Mutating a nanobody against a DUF2786 domain-containing protein

The target is a DUF2786 domain-containing protein from Rhodobacterales.

Target sequence: MPDEAKIAELSQAIATLGPKVDPSEARRAARIAVEYPRRLAMEYGVTDPPIIHNMKVNSGLRPRGLCWHWARDMAARLNQEDFQTLELHHSIANADTTFRIEHSSIVISAQGNNMYDGLILDPWRYGGALYWGAPLQDTSYKWRPRQEVWDYKRELRAGLNPAPL

Starting nanobody, numbered sequentially along the chain: EVQLVESGGGLVQPGGSLRLSCAASGRTDSILILGWFRQAPGKGRELVASITVFDGYKYYPDSVEGRFTISRDNAKRMVYLQMNSLRAEDTAVYYCAAYAETGGGGSTIYWGQGTQVTVSS

Co-folded model of the target and the binder:
Amino acid sequence: MPDEAKIAELSQAIATLGPKVDPSEARRAARIAVEYPRRLAMEYGVTDPPIIHNMKVNSGLRPRGLCWHWARDMAARLNQEDFQTLELHHSIANADTTFRIEHSSIVISAQGNNMYDGLILDPWRYGGALYWGAPLQDTSYKWRPRQEVWDYKRELRAGLNPAPL
Amino acid sequence: EVQLVESGGGLVQPGGSLRLSCAASGRTDSILILGWFRQAPGKGRELVASITVFDGYKYYPDSVEGRFTISRDNAKRMVYLQMNSLRAEDTAVYYCAAYAETGGGGSTIYWGQGTQVTVSS
């Protein structure tokens, strides 16, 4: 699917996140979300499947491109837009899953809504080709708010027995 | 913590073969990728093979594609590197490596001590 078609589809999805979402903000967010990961992939030197790239980053063969690098860079770029009708959330999946990497991504929602009413914007999963969709419909990852995951981990390190995620 | 112990290095003639072995122990449930790196004198380490634990995906750089094969025995917690058609430029210390998740949401590489492979007539 060409990027302009992806942008148009995502723009419509973002615009329908709430009745007060500004269509011009939705179009700007969609364009950035589709195009900026392409630029990041070049800057990170992505030429491999994403998890192999992670290994190369941690071994010093690539400068950047871990899951949380993508999430941080995406959030930073989108935050430059100072959206008034949209809001970003940080999410984490697989924080308590063996044999799967912990995965970080951002969610865009209508201003004031929680992350479960938004759309995951995952630039890492396909190496700079954006995946987006409803968080609860993602069959690959069970997304949770980042703060919930951080609270869970803090309790584990303190010797408490927190409820599973 | 993950511990890795390599074996199988040695002296071999050009065109020959060797099989490297790596035994993994400790918190092996945290391992995401097992792999082999090599380091020739005066050079940086380079990845020569890896296998992803979740789906078994294997990766090789062009320099060894078709000559090296990584495999894994999950029951024995072993990973192997079959090296065929060896060349002088394959001479290096070979390291087993495990890319593993840490408890803080990050990841790290664990390294074995290395095994010397020398390809010489």
């Amino acid at each position: 699917m060409p990027d302009e078609a992806k942008i148009a589809e995502l723009s419509q999805a973002i615009a329908t996140l709430g009745p007060k979402v500004d269509p011009s903000e939705a179009r700007r967010a969609a364009r950035i979300a589709v195009e900026y990961p392409r630029r990041l992939a070049m800057e990170y030197g992505v030429t491999d499947p994403p998890i192999i790239h992670n290994m190369k980053v941690n071994s010093g063969l690539r400068p950047r491109g871990l899951c949380w690098h993508w999430a941080r860079d995406m959030a930073a770029r989108l935050n430059q837009e100072d959206f008034q009708t949209l809001e970003l959330h940080h999410s984490i999946a697989n924080a308590d899953t063996t044999f799967r990497i912990e995965h970080s991504s951002i969610v865009i929602s209508a201003q004031g809504n929680n992350m479960y009413d938004g759309l995951i914007l995952d630039p890492w999963r396909y190496g700079g080709a954006l995946y987006w969709g409803a968080p609860l419909q993602d069959t690959s990852y069970k997304w949770r708010p980042r703060q919930e995951v951080w609270d869970y981990k803090r309790e584990l390190r303190a010797g408490l027995n927190p409820a599973p995620l | 913590e993950v511990q890795l112990v390599e074996s199988g290095g040695g002296l071999v003639q050009p065109g020959g073969s060797l099989r490297l072995s790596c035994a993994a122990s400790g918190r092996t449930d945290s391992i995401l990728i097992l792999g082999w790196f090599r380091q020739a004198p005066g050079k940086g380490r380079e990845l020569v093979a890896s296998i992803t634990v979740f789906d078994g995906y294997k990766y090789y750089p062009d320099s060894v594609e078709g000559r090296f094969t990584i495999s894994r025995d999950n029951a024995k917690r072993m990973v192997y590197l079959q090296m065929n058609s060896l060349r002088a430029e394959d001479t290096a210390v070979y390291y087993c490596a495990a890319y593993a998740e840490t408890g803080g949401g990050g990841s790290t590489i664990y390294w074995g001590q290395g095994t010397q492979v020398t390809v010489s007539s």

All structures and outcomes here are computed rather than measured, so read each effect on binding as a prediction.

1. Phe54→Gln replaces a binder CDR2 ring that rests against target Arg100. This mutation tends to leave predicted binding alone, so the starting design remains the parent sequence, the best so far and the basis of the next trial. Gln54 makes no lasting contact, and packing is also lost between binder Leu32 and target Arg100 and between binder Tyr59 and target Ile52. These contacts apparently contribute little.

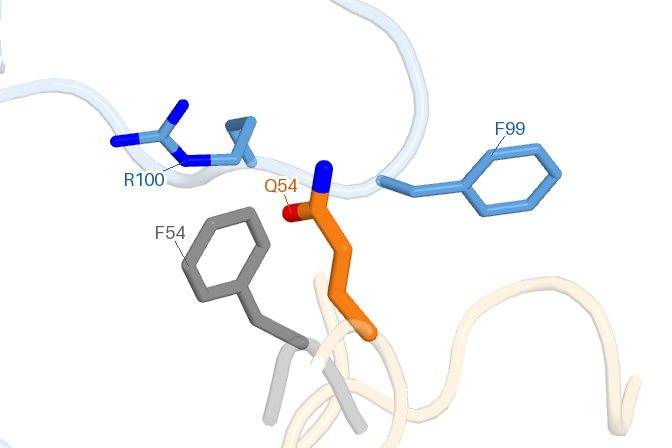
Phe54→Gln, with the old side chain in gray, the new one in orange, and target Phe99 and Arg100 in blue. Only one of the repeated predictions is pictured each time, with dashes for its possible hydrogen bonds; some don't hold up in repeat predictions, and the text doesn't count them.

2. Leu32→Phe, Thr52→Val, Tyr99→Phe and Ile109→Thr come together. Binder Leu32 lies against target Phe99, Arg100 and Ile101, and Thr52 grazes target Ile51 and Ile52. Binder Tyr99 and Ile109 both meet target Met55 and Asn58, with the tyrosine hydrogen-bonding to the asparagine. The set seems to hurt predicted binding and is dropped. The variant cannot be placed reliably on the target. Losing the tyrosine hydroxyl may matter, but no mutation can be blamed individually.

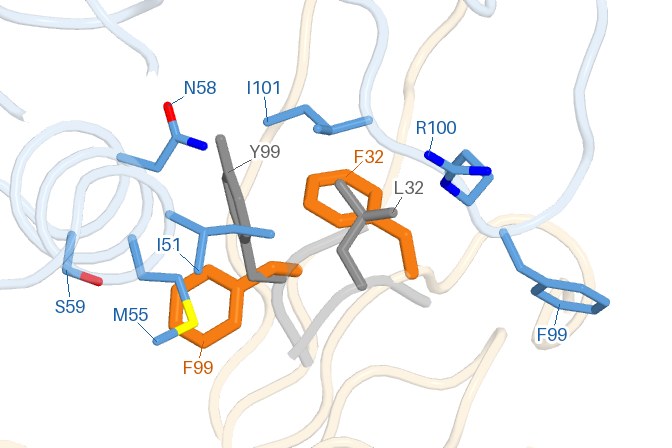
Tyr99→Phe and Leu32→Phe, with target Ile51, Met55, Asn58, Ser59, Phe99, Arg100 and Ile101.

3. This trial combines Asp29→Glu, Ile33→Leu, Phe54→Met and Gly105→Tyr. Binder Ile33 contacts target Ile51 and Met55, and Phe54 contacts target Arg100, while the other two residues only skim the surface. If these mutations go ahead, the parent sequence is expected to be matched as a binder, so it stays. Leu33 adds target Ile52 to its contacts, Glu29 reaches target Phe99, and the binder Gly104 backbone hydrogen-bonds to target Lys153. Met54 and Tyr105 hardly engage. Added contacts evidently need not bring a net gain.

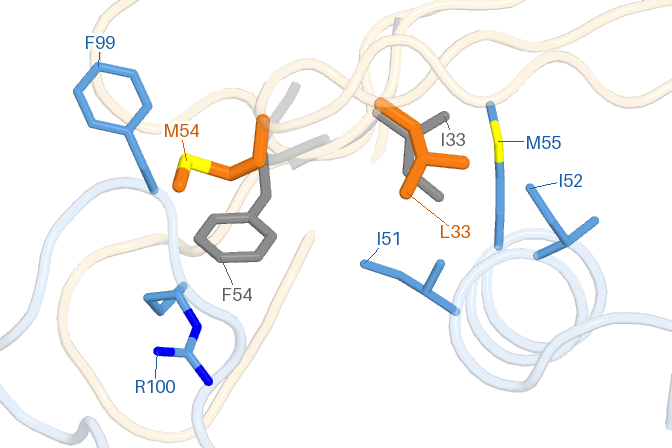
Ile33→Leu and Phe54→Met, with target Ile51, Ile52, Met55, Phe99 and Arg100.

4. Val53→Ala trims a CDR2 side chain that sits against target Phe99. The direction of predicted binding is downward, and valine is retained. No dependable bound arrangement emerges. Alanine is probably too small to cover the aromatic ring on this target loop as the branched valine does.

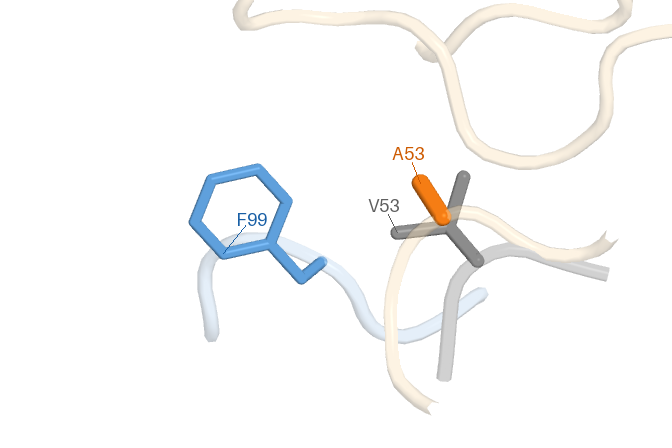
Val53→Ala beside target Phe99.

5. Ile109→Tyr enlarges a CDR3 residue that contacts Met55, Asn58 and Ser59 on a target helix. Set against the parent sequence, the variant underperforms in predicted binding and is discarded. Its placement is uncertain. A long aromatic side chain plausibly fits this helical surface less well than a compact aliphatic one.

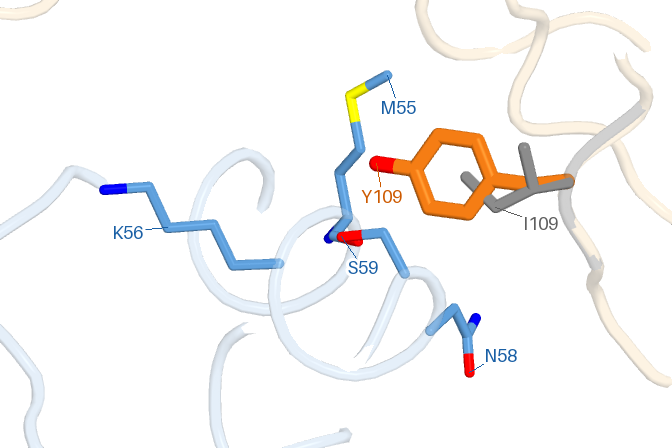
Ile109→Tyr, laid onto the earlier design's pose, with target Met55, Lys56, Asn58 and Ser59.

6. Gly103→Pro alters a CDR3 residue with no persistent target contact. Benchmarked against the parent sequence, the variant ranks lower for predicted binding, so glycine stays. There is no trustworthy model of the complex, and contacts do not explain the loss. Proline restricts the backbone and may exclude a loop shape that glycine allows.

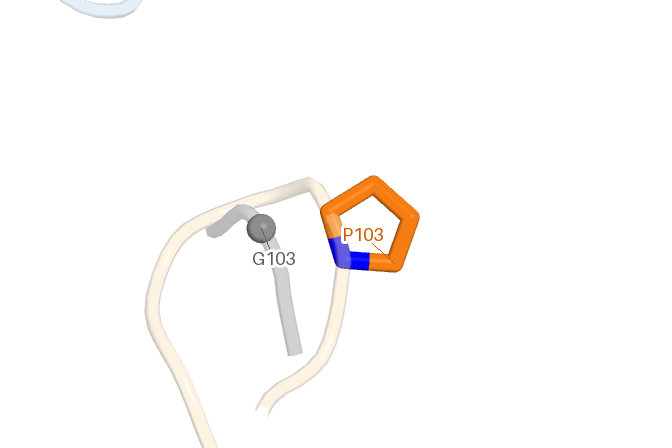
Gly103→Pro, with no target residue close enough to be drawn.

7. Phe54→Glu and Tyr99→Glu exchange two rings for acids. Binder Phe54 touches target Arg100, while Tyr99 lies along target Asn54, Met55 and Asn58, hydrogen-bonding to the last. Considered together, the mutations tend to leave modelled binding unchanged, and neither is kept. Glu54 forms a salt bridge with target Arg100, and Glu99 hydrogen-bonds to target Asn58 and the Met55 backbone. The polar interactions may just repay the lost ring packing and the cost of stripping water from the charges.

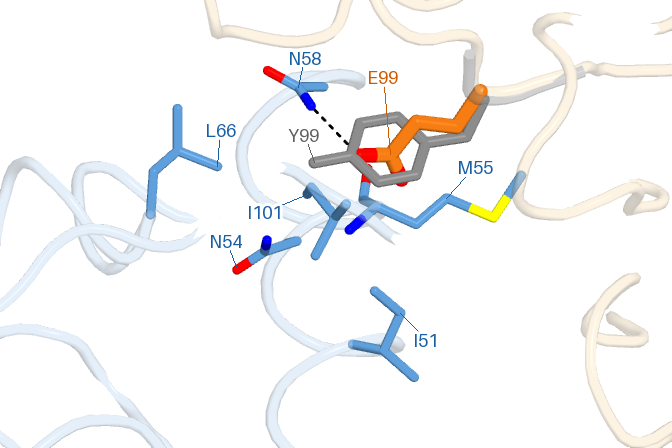
Tyr99→Glu, with target Ile51, Asn54, Met55, Asn58, Leu66 and Ile101.

8. Ser50→Thr and Val53→Gly both fall in CDR2. Ser50 brushes target Ile52 and Met55, and Val53 leans on target Phe99. The pair appears to harm predicted binding and is set aside. The new contacts cannot be assigned with confidence. Removing the valine side chain is a likely cause, given trial 4, although the threonine may contribute.

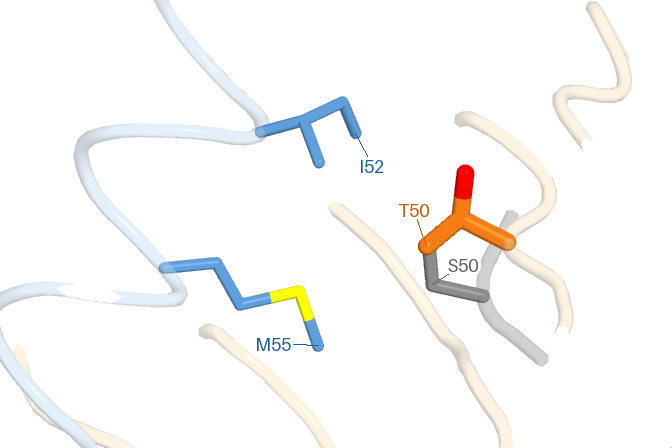
Ser50→Thr near target Ile52 and Met55.

9. Ile33→Gln changes the CDR1 residue that lies against target Ile51 and Met55. If this mutation is made, the parent sequence is predicted to be the better binder, so isoleucine remains. The variant finds no convincing pose. Since leucine is tolerated within the set in trial 3, the likely difficulty is a polar amide facing two hydrophobic side chains.

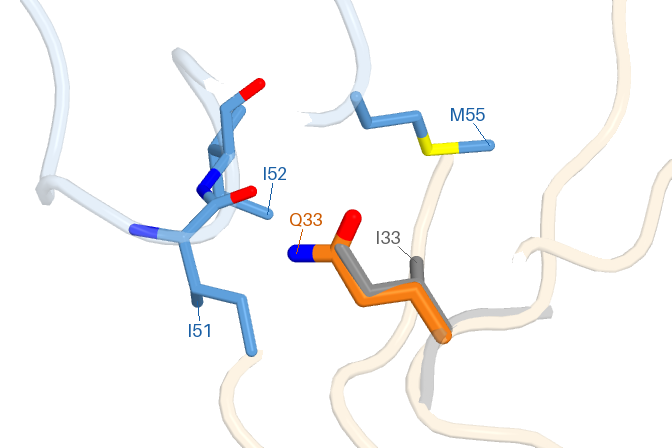
Ile33→Gln, laid onto the earlier design's pose, with target Ile51, Ile52 and Met55.

10. Thr52→Ala is paired with Ser107→Thr. Binder Thr52 lightly touches target Ile51 and Ile52, and Ser107 in CDR3 hydrogen-bonds to target Asn58. In summary, computed binding moves downward, and the parent sequence stands. How the variant would sit is unclear. Alanine may leave a gap, or threonine's extra methyl may disturb the hydrogen bond, but the trial cannot separate these possibilities.

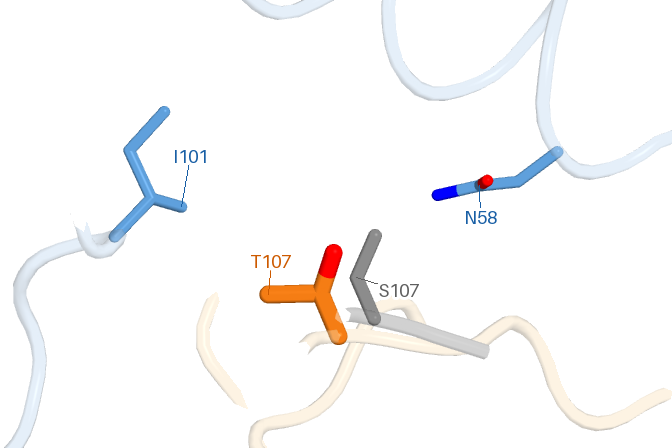
Ser107→Thr near target Asn58 and Ile101.

11. Glu101→Tyr removes a CDR3 negative charge that lies close to the like charge of target Glu102. The variant is predicted to underperform the parent sequence and is not kept. It yields no reliable complex. Relieving repulsion is apparently not enough, perhaps because a bulky ring suits this part of the target loop poorly.

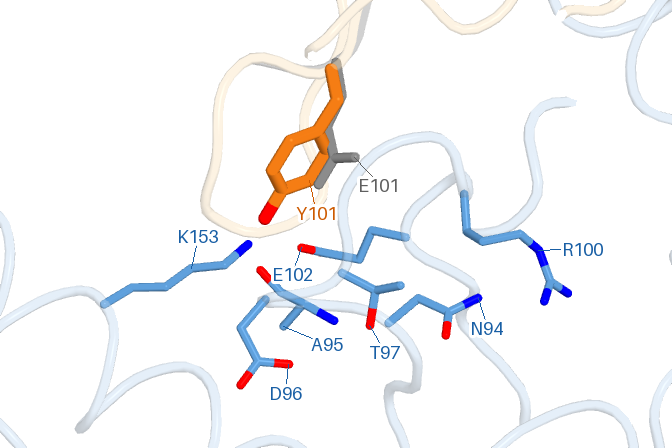
Glu101→Tyr, laid onto the earlier design's pose, with target residues including Asn94, Thr97, Arg100 and Glu102.

12. Asp29→Phe and Gly35→Thr change two CDR1 residues. Asp29 skims target Thr98 and Phe99, and Gly35 scarcely reaches target Met55. Compared with the parent sequence, the variant ranks higher for predicted binding, and both mutations are carried forward. Thr35 now packs against target Met55, whereas Phe29 remains peripheral. Binder Phe54 gains contact with target Phe99, while binder Tyr59 and Tyr99 lose packing against target Asp48 and Asn54, respectively. Filling space beside the methionine is a plausible explanation, though neither mutation is tested alone.

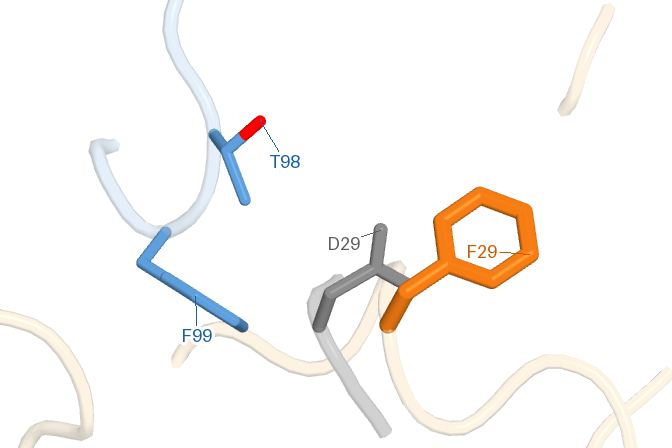
Asp29→Phe near target Thr98 and Phe99.

13. Gly104→Val adds a side chain where CDR3 grazes target Arg157. This mutation tends to make no difference to predicted binding, and the parent sequence keeps glycine. Val104 only brushes target Lys153, so it probably buries too little surface to matter.

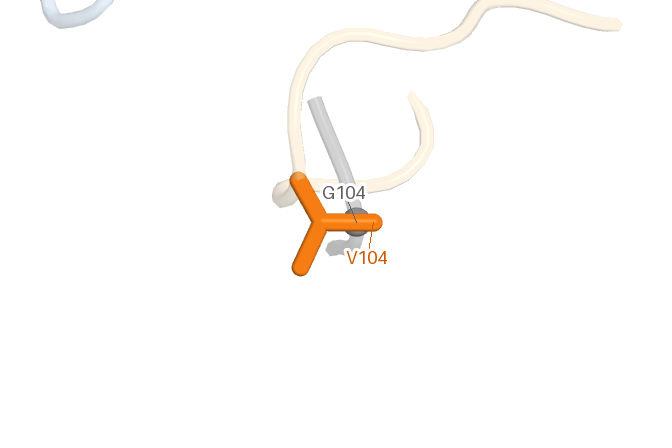
Gly104→Val, with the old binder laid onto the new pose and no target residue near enough to be drawn.

14. Leu32→Met alters the CDR1 residue nestled against target Phe99, Arg100 and Ile101. It seems to help predicted binding greatly, and the variant becomes the parent sequence. Met32 touches the same residues. Elsewhere, binder Leu47 gains contact with target Lys56, while binder Phe37 and Thr52 loosen from target Met55 and Ile51, respectively. These shifts do not explain so large a gain. Flexible, unbranched methionine may simply conform more closely to the loop.

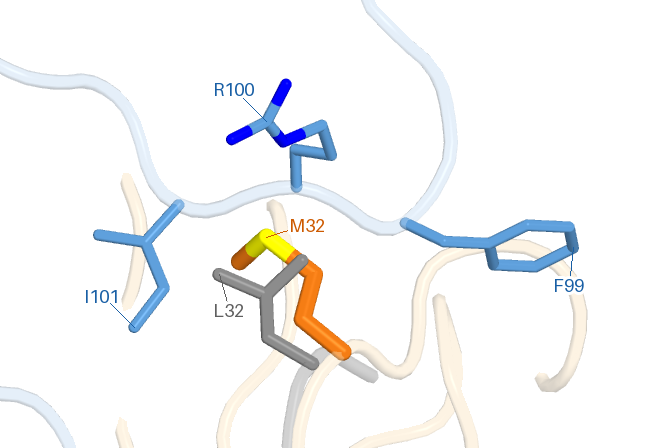
Leu32→Met with target Phe99, Arg100 and Ile101.

15. Thr52→Ile, Tyr99→Asp, Glu101→Lys and Ser107→Gln are made together. In the current parent sequence, Thr52 grazes target Ile51, Tyr99 contacts target Met55, Asn58 and Ile101, Glu101 skims target Thr97, and Ser107 has no stable partner. If the set goes ahead, the parent sequence is expected to be outperformed, and all four mutations are adopted. Binder Ile52 packs against target Ile51. Asp99 touches target Met55 and hydrogen-bonds to target Asn58, which Gln107 only brushes. Lys101 hydrogen-bonds to the target backbone at Asn94, Thr97 and Arg100. Binder Phe37 also regains target Met55, and the Gly104 backbone bonds to target Arg157. An amine suits backbone carbonyls near an acidic residue, so lysine probably helps, but the credit belongs to the whole set.

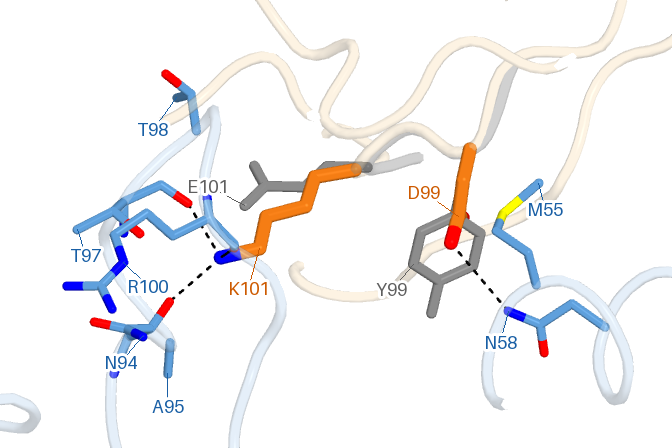
Tyr99→Asp and Glu101→Lys, with target residues including Met55, Asn58, Asn94, Thr97 and Arg100.

16. Ile31→Asp and Val53→Thr change two binder residues beside target Phe99, which Ile31 touches lightly and Val53 more fully. The direction of predicted binding is sharply downward, and both are rejected. No well-defined complex results. Placing a charge and a hydroxyl next to the hydrophobic ring is probably costly, in line with the other losses involving position 53, although each mutation's share is unknown.

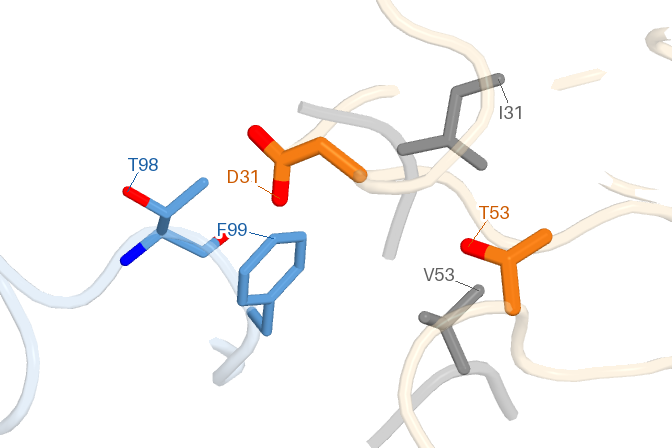
Ile31→Asp and Val53→Thr near target Thr98 and Phe99.

17. Lys101→Tyr replaces the side chain that bonds to the target backbone at Asn94, Thr97 and Arg100. The variant underperforms the parent sequence by a wide margin in predicted binding, so lysine stays. Tyr101 holds no lasting contact, and the bond from the binder Gly105 backbone to target Lys153 disappears, though binder Ile33 gains target Ile101. This single mutation supports the inference that the lysine's hydrogen bonds matter, and tyrosine apparently cannot replace them.

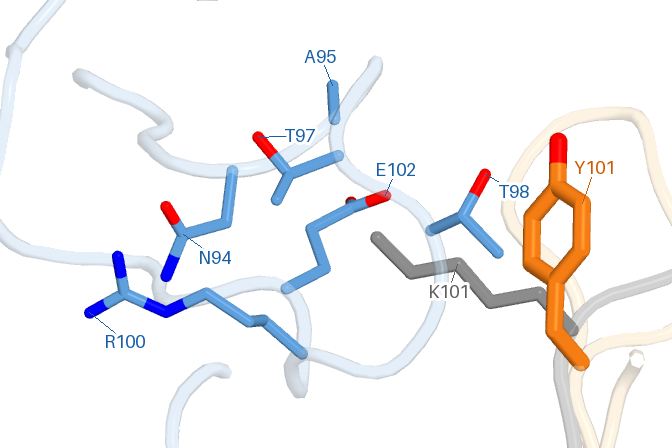
Lys101→Tyr with target Asn94, Ala95, Thr97, Thr98, Arg100 and Glu102.

The best design overall is that of trial 15, which is predicted to bind far better than the starting nanobody and has a confidently modelled interface. It carries Asp29→Phe, Leu32→Met, Gly35→Thr, Thr52→Ile, Tyr99→Asp, Glu101→Lys and Ser107→Gln.

Final sequence: EVQLVESGGGLVQPGGSLRLSCAASGRTFSIMILTWFRQAPGKGRELVASIIVFDGYKYYPDSVEGRFTISRDNAKRMVYLQMNSLRAEDTAVYYCAADAKTGGGGQTIYWGQGTQVTVSS

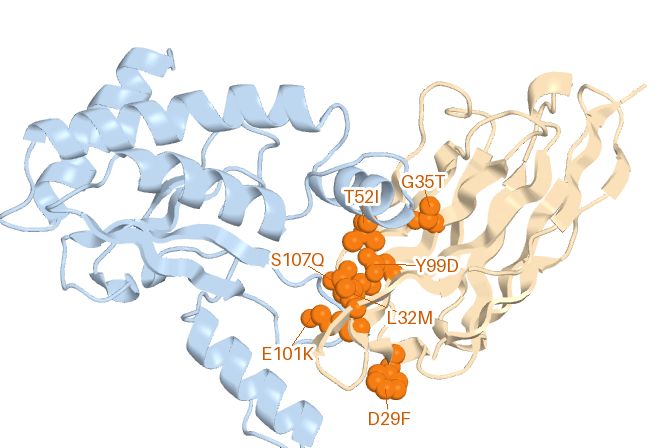
The whole final complex, with the target in pale blue, the binder in pale orange and the side chains that differ from the start as orange spheres.

The predictions favor a binder that engages two main surfaces. On the target loop from Asn94 to Glu102, they favor methionine at binder position 32 and valine at 53 against target Phe99, with lysine at 101 donating hydrogen bonds to the loop backbone. On the target helix from Ile51 to Ser59, they favor aliphatic side chains at binder positions 33 and 109. Threonine at 35, isoleucine at 52 and a hydrogen-bond partner for target Asn58 at 99 also appear suitable, although that evidence comes from combined mutations. Binder Phe37, Leu47, Tyr59 and Trp111 complete this face, and the CDR3 backbone reaches target Lys153 and Arg157.

Binder position 54 tolerates varied side chains. The predictions disfavor shrinking binder Val53, adding polar groups at 33 or at 31 and 53 together, placing tyrosine at 101 or 109, and putting proline at 103.